The binder covers a patch of helices and neighbouring loops on an ankyrin repeat family protein from Prunus, a surface that mixes nonpolar, polar and charged side chains.

The target sequence is: MDHSADQTENAVDQEAATDNTVLTRGMDLDVFDAAKEGKTDVLKRRHHLHQILTPTKNTVLHIYIAFASTPNYVEPEKEALRPPSIVKEILQMWPALLSQKNESGETALHIAARHGRADIVELLIKTAKAGRPQDLENGPTSSIAAWQMLIRETNNEKDTALHFAVRFNHFRVVEILTREDPDFSYSANDAGETPLYLAAERKYGVLFL

The binder, a 69-residue miniprotein, starts as: MSEVERALSGLDPETRERVRSAMGPNPDRPLSLRRAIVAVRLMASNKEPKRRAVAMLEELLREAEEAER

A model of the two together, with the target as the first chain:
């Protein structure tokens, strides 16, 4: 219980609070390191964790996934622990991180797809599926399920996670994304590339798609 | 190592601190260089120093990977 201890640190307010934002807190070394290492007991002590961002608007979830995709350099043999469960813990504390975008418009799913972390991709989709049904309650018949919205989300260049998975040659991620959203009708990104176009350009994706 | 510090020289002090923390004690290893690149991408907002740092670190990574093979 550190409610009183965190009040003054979390009271640093943004003076340019036009749209309020989470964008003004900055990320000190202690939070960066805790995210990098997945120290959720440290992270949960912050009351406004979703507001603590790198200068590029990367959240603790973006940071964890990026570093979880590069094995621990100190003890390679112990890197067998790739704790996708840390992603689940972070999302249990701060569910909004699932859909939060960095400055490039990338979600956690984009980061996991870029790095080929099929286990994290599955976990992110599973987490979206466990979301409350009321998010779908008032949609018309064409409403999109929460996990399909996550899969279809685009970054600032209109890349989906599937664009990244194909571009970086991560076949298992391609299989997961296309299996989970089989009504595949991906649009071209800003460079005019669909995921199918990227697969054809890569020689090997054509043989399997 | 001094080549790594040269790569980071255009970055703000906060970003350099995060990169050093991510690399850990053995900056010559390919994994340490990969973590440095990740840290630069997550932290550096200035486009040209960021691009230069990533390019230099990627060259060092390629050399380190060659040396292990």

All structures and effects described here come from computation rather than experiment. Each variant is compared with the parent sequence, meaning the best design up to that point.

We begin with E17→R and M23→V in the binder's second helix, where neither original residue touches the target consistently. Applied to this binder, the pair is predicted to be detrimental to binding. The variant has no reliable placement on the target, so contacts cannot tell us why.

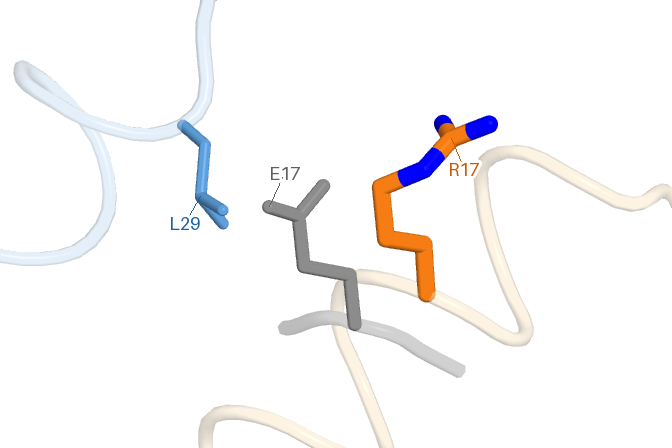
E17→R near target L29, with the old side chain gray, the new one orange and target residues blue. Here and below, any dashes link polar atoms that lie close in one sampled model; some don't hold up in repeat predictions, and the text doesn't count them.

Next come S21→R in the second helix and L42→Y in the third, again at positions without a steady contact. Under this variant, interaction with the target is expected to be strongly favoured, and it becomes the parent sequence. R21 lies against target L29 and forms a salt bridge with target D33. Y42 rests on target A66 and I111 and hydrogen-bonds to H115, while its backbone bonds to target T56 and N58. The binder also shifts, bringing its R34 against target T70 and P71 and its R35 against target K36. Each helix seems to have acquired an anchor, though I cannot divide the credit.

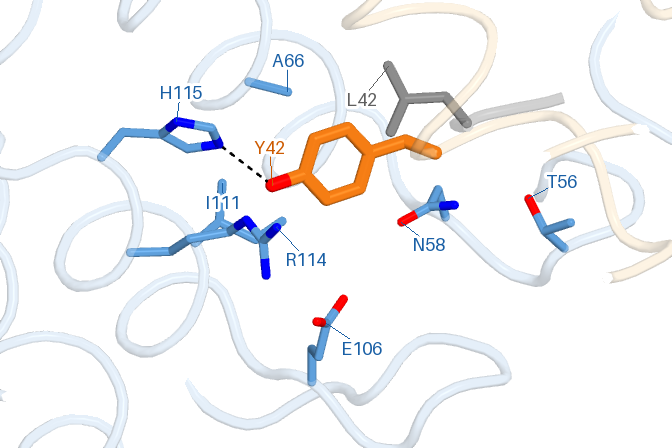
L42→Y among target T56, N58, A66, I111 and H115.

Now take E14→K, R21→Q, A22→G and R35→N. E14 grazes target M27 and P55, R21 pairs with target D33, A22 touches target F67, and R35 lies against target F67 and the like-charged K36. For binding, this set is predicted to be very detrimental. No dependable pose emerges. Glutamine cannot keep the salt bridge, and glycine both removes a methyl group and tends to loosen a helix, so either could contribute.

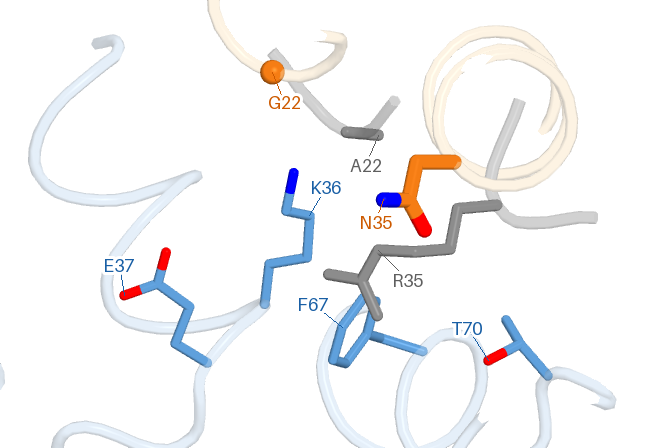
R35→N and A22→G with target K36, E37, F67 and T70.

R41→D and M43→F both fall in the third helix. R41 leans on target R114 despite their shared charge, and M43 sits against target F32, T54 and N58. My read on the prediction is probably a large loss in affinity. The binder finds no settled position. One might expect aspartate to suit a neighbouring arginine, but any such benefit is invisible in this combination.

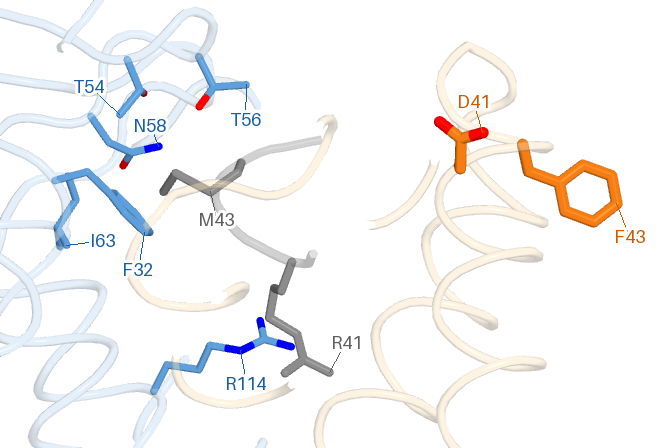
M43→F and R41→D laid onto the parent's pose, with target F32, T54, N58 and R114.

M43→F then appears with E14→L, replacing the methionine beside target F32 and the glutamate at the edge of target M27 and P55. These changes are predicted to be highly detrimental to binding. Yet L14 meets target L29, and F43 keeps the methionine's partners while adding target I63 and F67. Elsewhere, binder R34 leaves target T70, and binder R35 moves from target K36 toward R82, another positive charge. The contacts do not readily explain so large a drop.

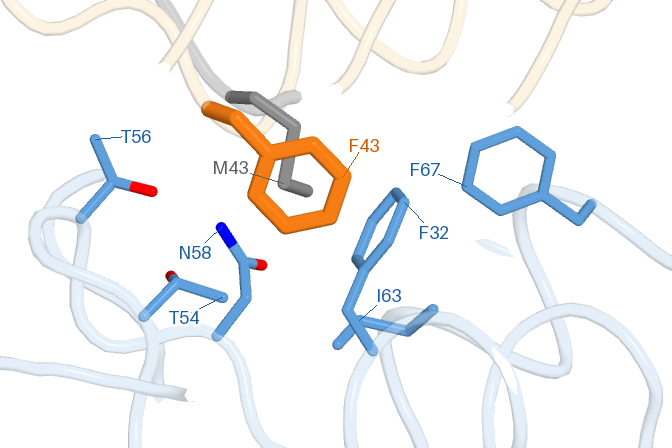
M43→F among target F32, T54, N58, I63 and F67.

Another variant combines E14→L, A39→V, Y42→I and M43→Y. Besides the peripheral E14, it alters A39 against target F67, Y42 on target A66, I111 and H115, and M43 by target F32. Interaction is expected to be heavily disfavoured. The placement is too uncertain to read, but isoleucine lacks tyrosine's reach and hydroxyl, and valine may crowd the space an alanine fills.

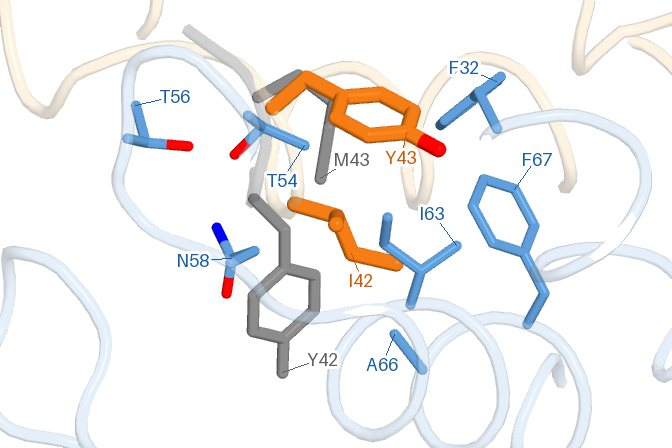
Y42→I and M43→Y laid onto the parent's pose, with target F32, N58, I63, A66 and F67.

Consider E17→L, V38→R, A39→G and S45→A. E17 just brushes target L29, V38 sits on target A66 and F67, A39 adjoins F67, and the loop residue S45 skims target T56 and E103. For binding, the combination is computed to be severely detrimental. L17 does settle on target L29, and R38 reaches target F67 and T70, hydrogen-bonding to H115 and the backbone of A66 and S69. However, G39 hardly meets target F67, and binder M43 loses target T54 and N58. I suspect the new polar bonds do not repay the disturbed nonpolar fit.

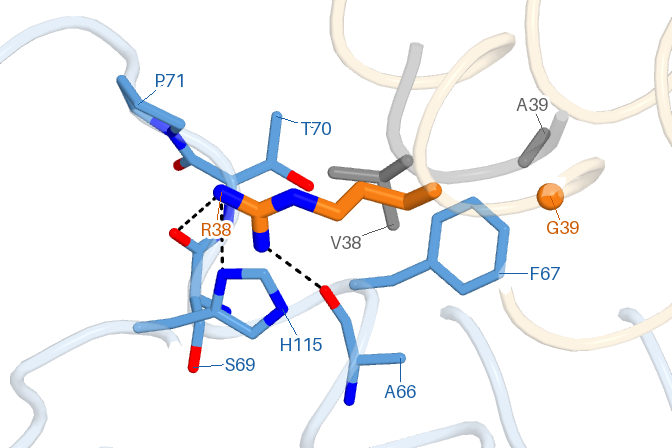
V38→R and A39→G with target A66, F67, S69, T70 and H115.

With R18→H and Y42→N, both helices change. R18 lies on target L29 and F32 and bonds to the M27 backbone, while Y42 spans target A66, I111 and H115. I read this as a probable steep fall in predicted affinity. H18 preserves the arginine's contacts. N42 bonds to target T54, T56 and N58 but reaches none of the ring's partners, which makes the missing tyrosine the likelier cause.

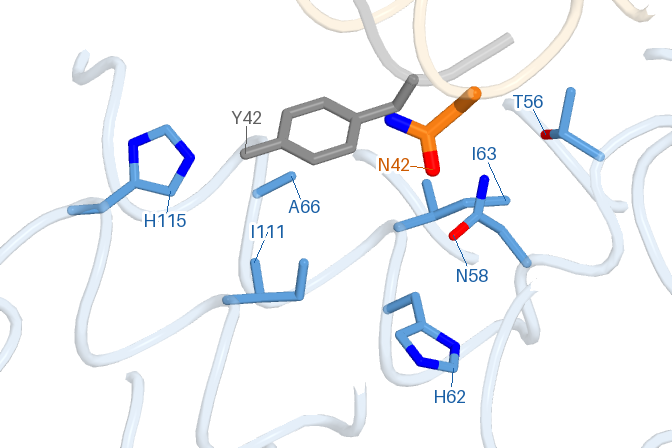
Y42→N with target T56, N58, A66, I111 and H115.

The next set is L31→R, V38→A, Y42→V and A44→V. L31 lightly touches target T70 and P71, and A44 target T56, whereas V38 and Y42 together cover target A66, F67 and I111. Applied here, the set is predicted to harm binding badly. No trustworthy pose results. Shrinking both 38 and 42 plausibly leaves too little to cover that nonpolar surface.

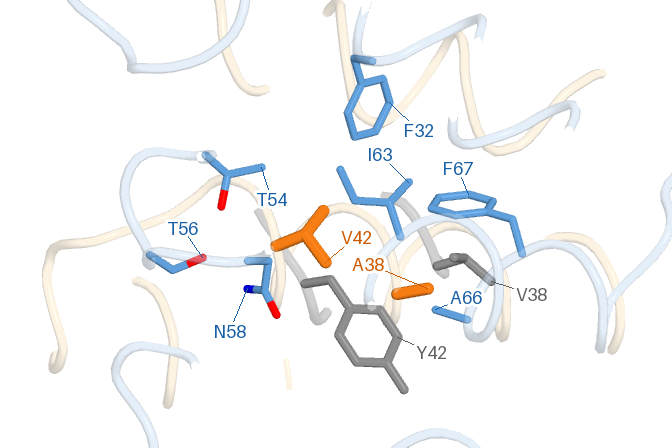
Y42→V and V38→A with target T56, N58, I63, A66 and F67.

R18→K, R35→Y, R41→K and Y42→H replace the arginines facing target L29, K36 and R114, respectively, and the tyrosine bonded to target H115. Under this variant, modelled interaction is sharply disfavoured. K18 keeps the old contacts, Y35 lies on target F67 and T70, and K41 only skims target T56. H42 meets target N58, I63 and A66 but misses I111 and H115, suggesting that a shorter ring is an inadequate substitute.

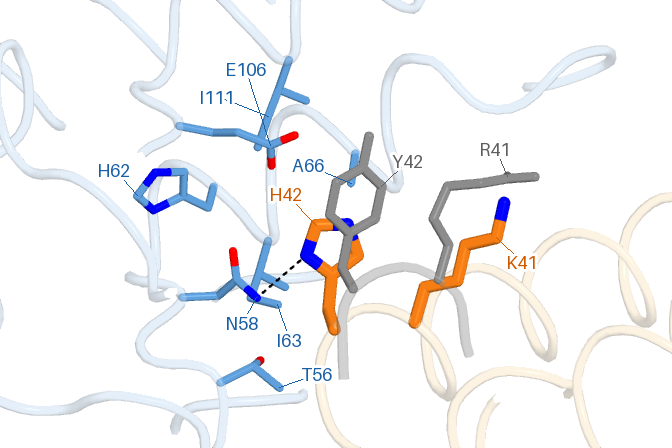
Y42→H and R41→K with target T56, N58, I63, A66 and I111.

Then we have E14→L, R18→Y, V38→I and M43→F. The outgoing E14 and R18 lie by target M27, V38 on target A66 and F67, and M43 on target F32, T54 and N58. For binding, the set is predicted to be beneficial, and it becomes the parent sequence. L14 rests on target G26 and P55, Y18 adds target T54 to the arginine's contacts, I38 keeps valine's partners, and F43 extends to target I63 and F67. Binder R21 also nestles against target F32 and D33. Because E14→L with M43→F fared poorly before, the turnaround depends on Y18, I38 or both, perhaps because they complete a continuous nonpolar face.

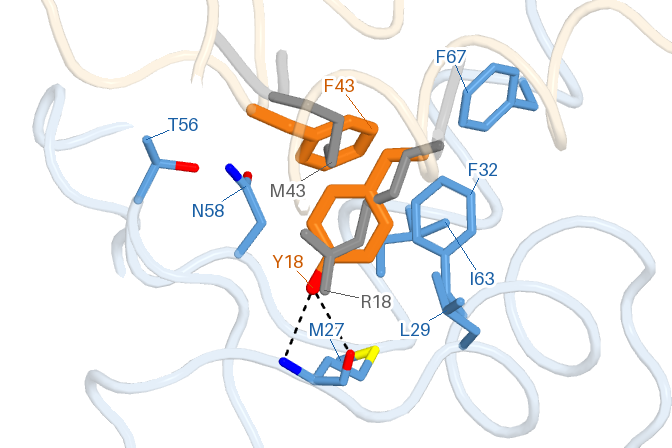
M43→F and R18→Y with target M27, L29, F32, I63 and F67.

Y42→N and F43→Y alter adjacent rings, one on target A66, I111 and H115, the other amid target F32, I63 and F67. My read is probably a major loss in modelled affinity. N42 retains only the backbone bonds to target T56 and N58. Y43 keeps the phenylalanine's neighbours, but its hydroxyl gains no hydrogen bond to the target and may be costly to bury.

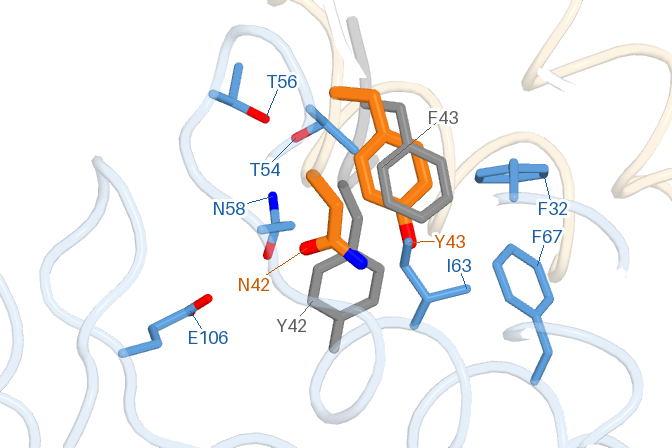
F43→Y and Y42→N with target F32, T56, N58, I63 and F67.

F43→Y is also paired with R35→K. F43 occupies the site by target F32 and I63, and R35 touches target F67 near R82. This pair is predicted to be very detrimental to binding. K35 stays near target R82, adds T70 and Y73, and bonds to the P71 backbone, while Y43 keeps the same partners. Since binder Y42 is intact, the extra hydroxyl looks more suspect, though the lysine may share the blame.

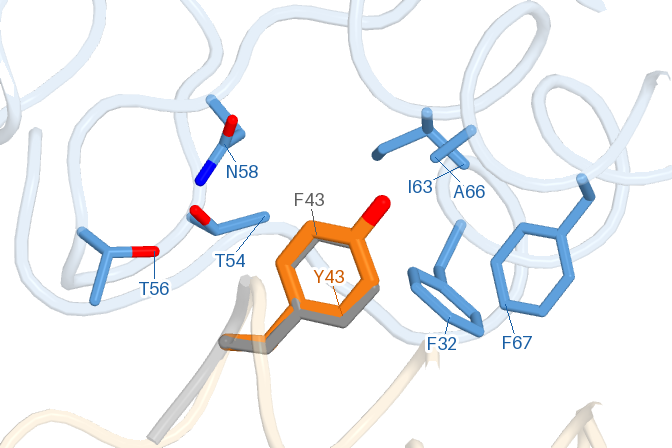
F43→Y among target F32, T54, N58, I63 and F67.

L31→H and Y42→D replace the leucine on target T70 and the tyrosine on target A66, I111 and H115. Interaction is expected to be disfavoured. H31 adds target Y73 and a bond to the P71 backbone. D42 gives up the ring's contacts but forms a salt bridge with target R114, and binder R41 no longer crowds that charge. This may be why the loss is milder than in other variants lacking Y42.

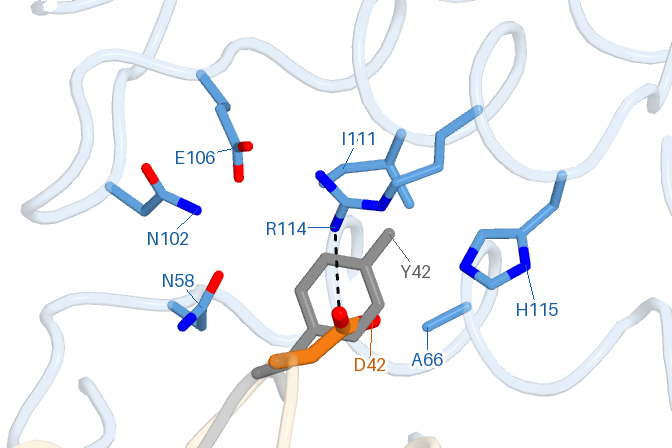
Y42→D with target N58, A66, I111, R114 and H115.

R21→H and R35→L remove the arginine paired with target D33 and the one between target F67 and R82. For binding, this is computed to be strongly detrimental. L35 lies on target F67 and T70, H21 offers target D33 a hydrogen bond in place of the salt bridge, and binder Y18 loses target T54. Losing the charge pair is a reasonable explanation, although every variant replacing R35 also fares badly.

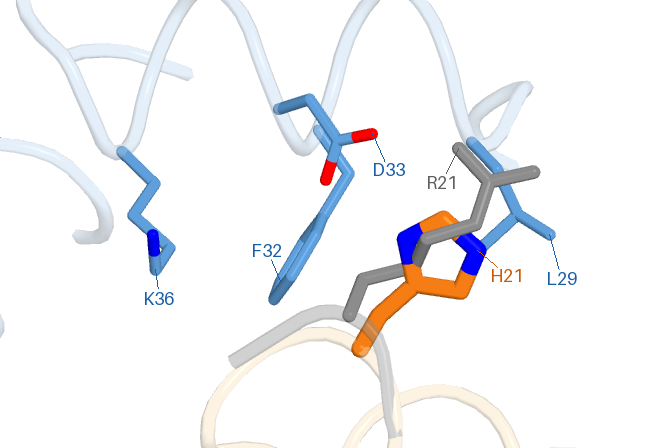
R21→H with target L29, F32, D33 and K36.

The best design overall carries S21→R and L42→Y, followed by E14→L, R18→Y, V38→I and M43→F. It has a confidently modelled interface and is predicted to bind far better than the start.

Its sequence is: MSEVERALSGLDPLTREYVRRAMGPNPDRPLSLRRAIIAVRYFASNKEPKRRAVAMLEELLREAEEAER

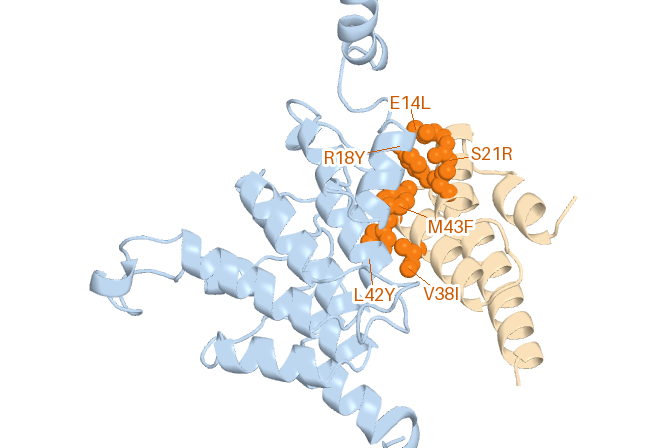
The final complex, with the target pale blue, the binder pale orange and side chains that differ from the start as orange spheres.

For this target, the predictions favour a nonpolar face secured by well-placed polar bonds. Binder position 42 wants tyrosine, long enough to cover target A66 and I111 and bond to H115, and position 21 wants arginine opposite target D33. Phenylalanine at 43 suits the surface around target F32, I63 and F67 when accompanied by L14, Y18 and I38. Binder A22 and A39 beside target F67 are best left alone, as is R35 despite its like-charged neighbour. The predictions argue against shorter side chains at 42, tyrosine at 43, arginine or alanine at 38, and glycine in the contacting helices, with the caveat that each was tried only alongside other changes.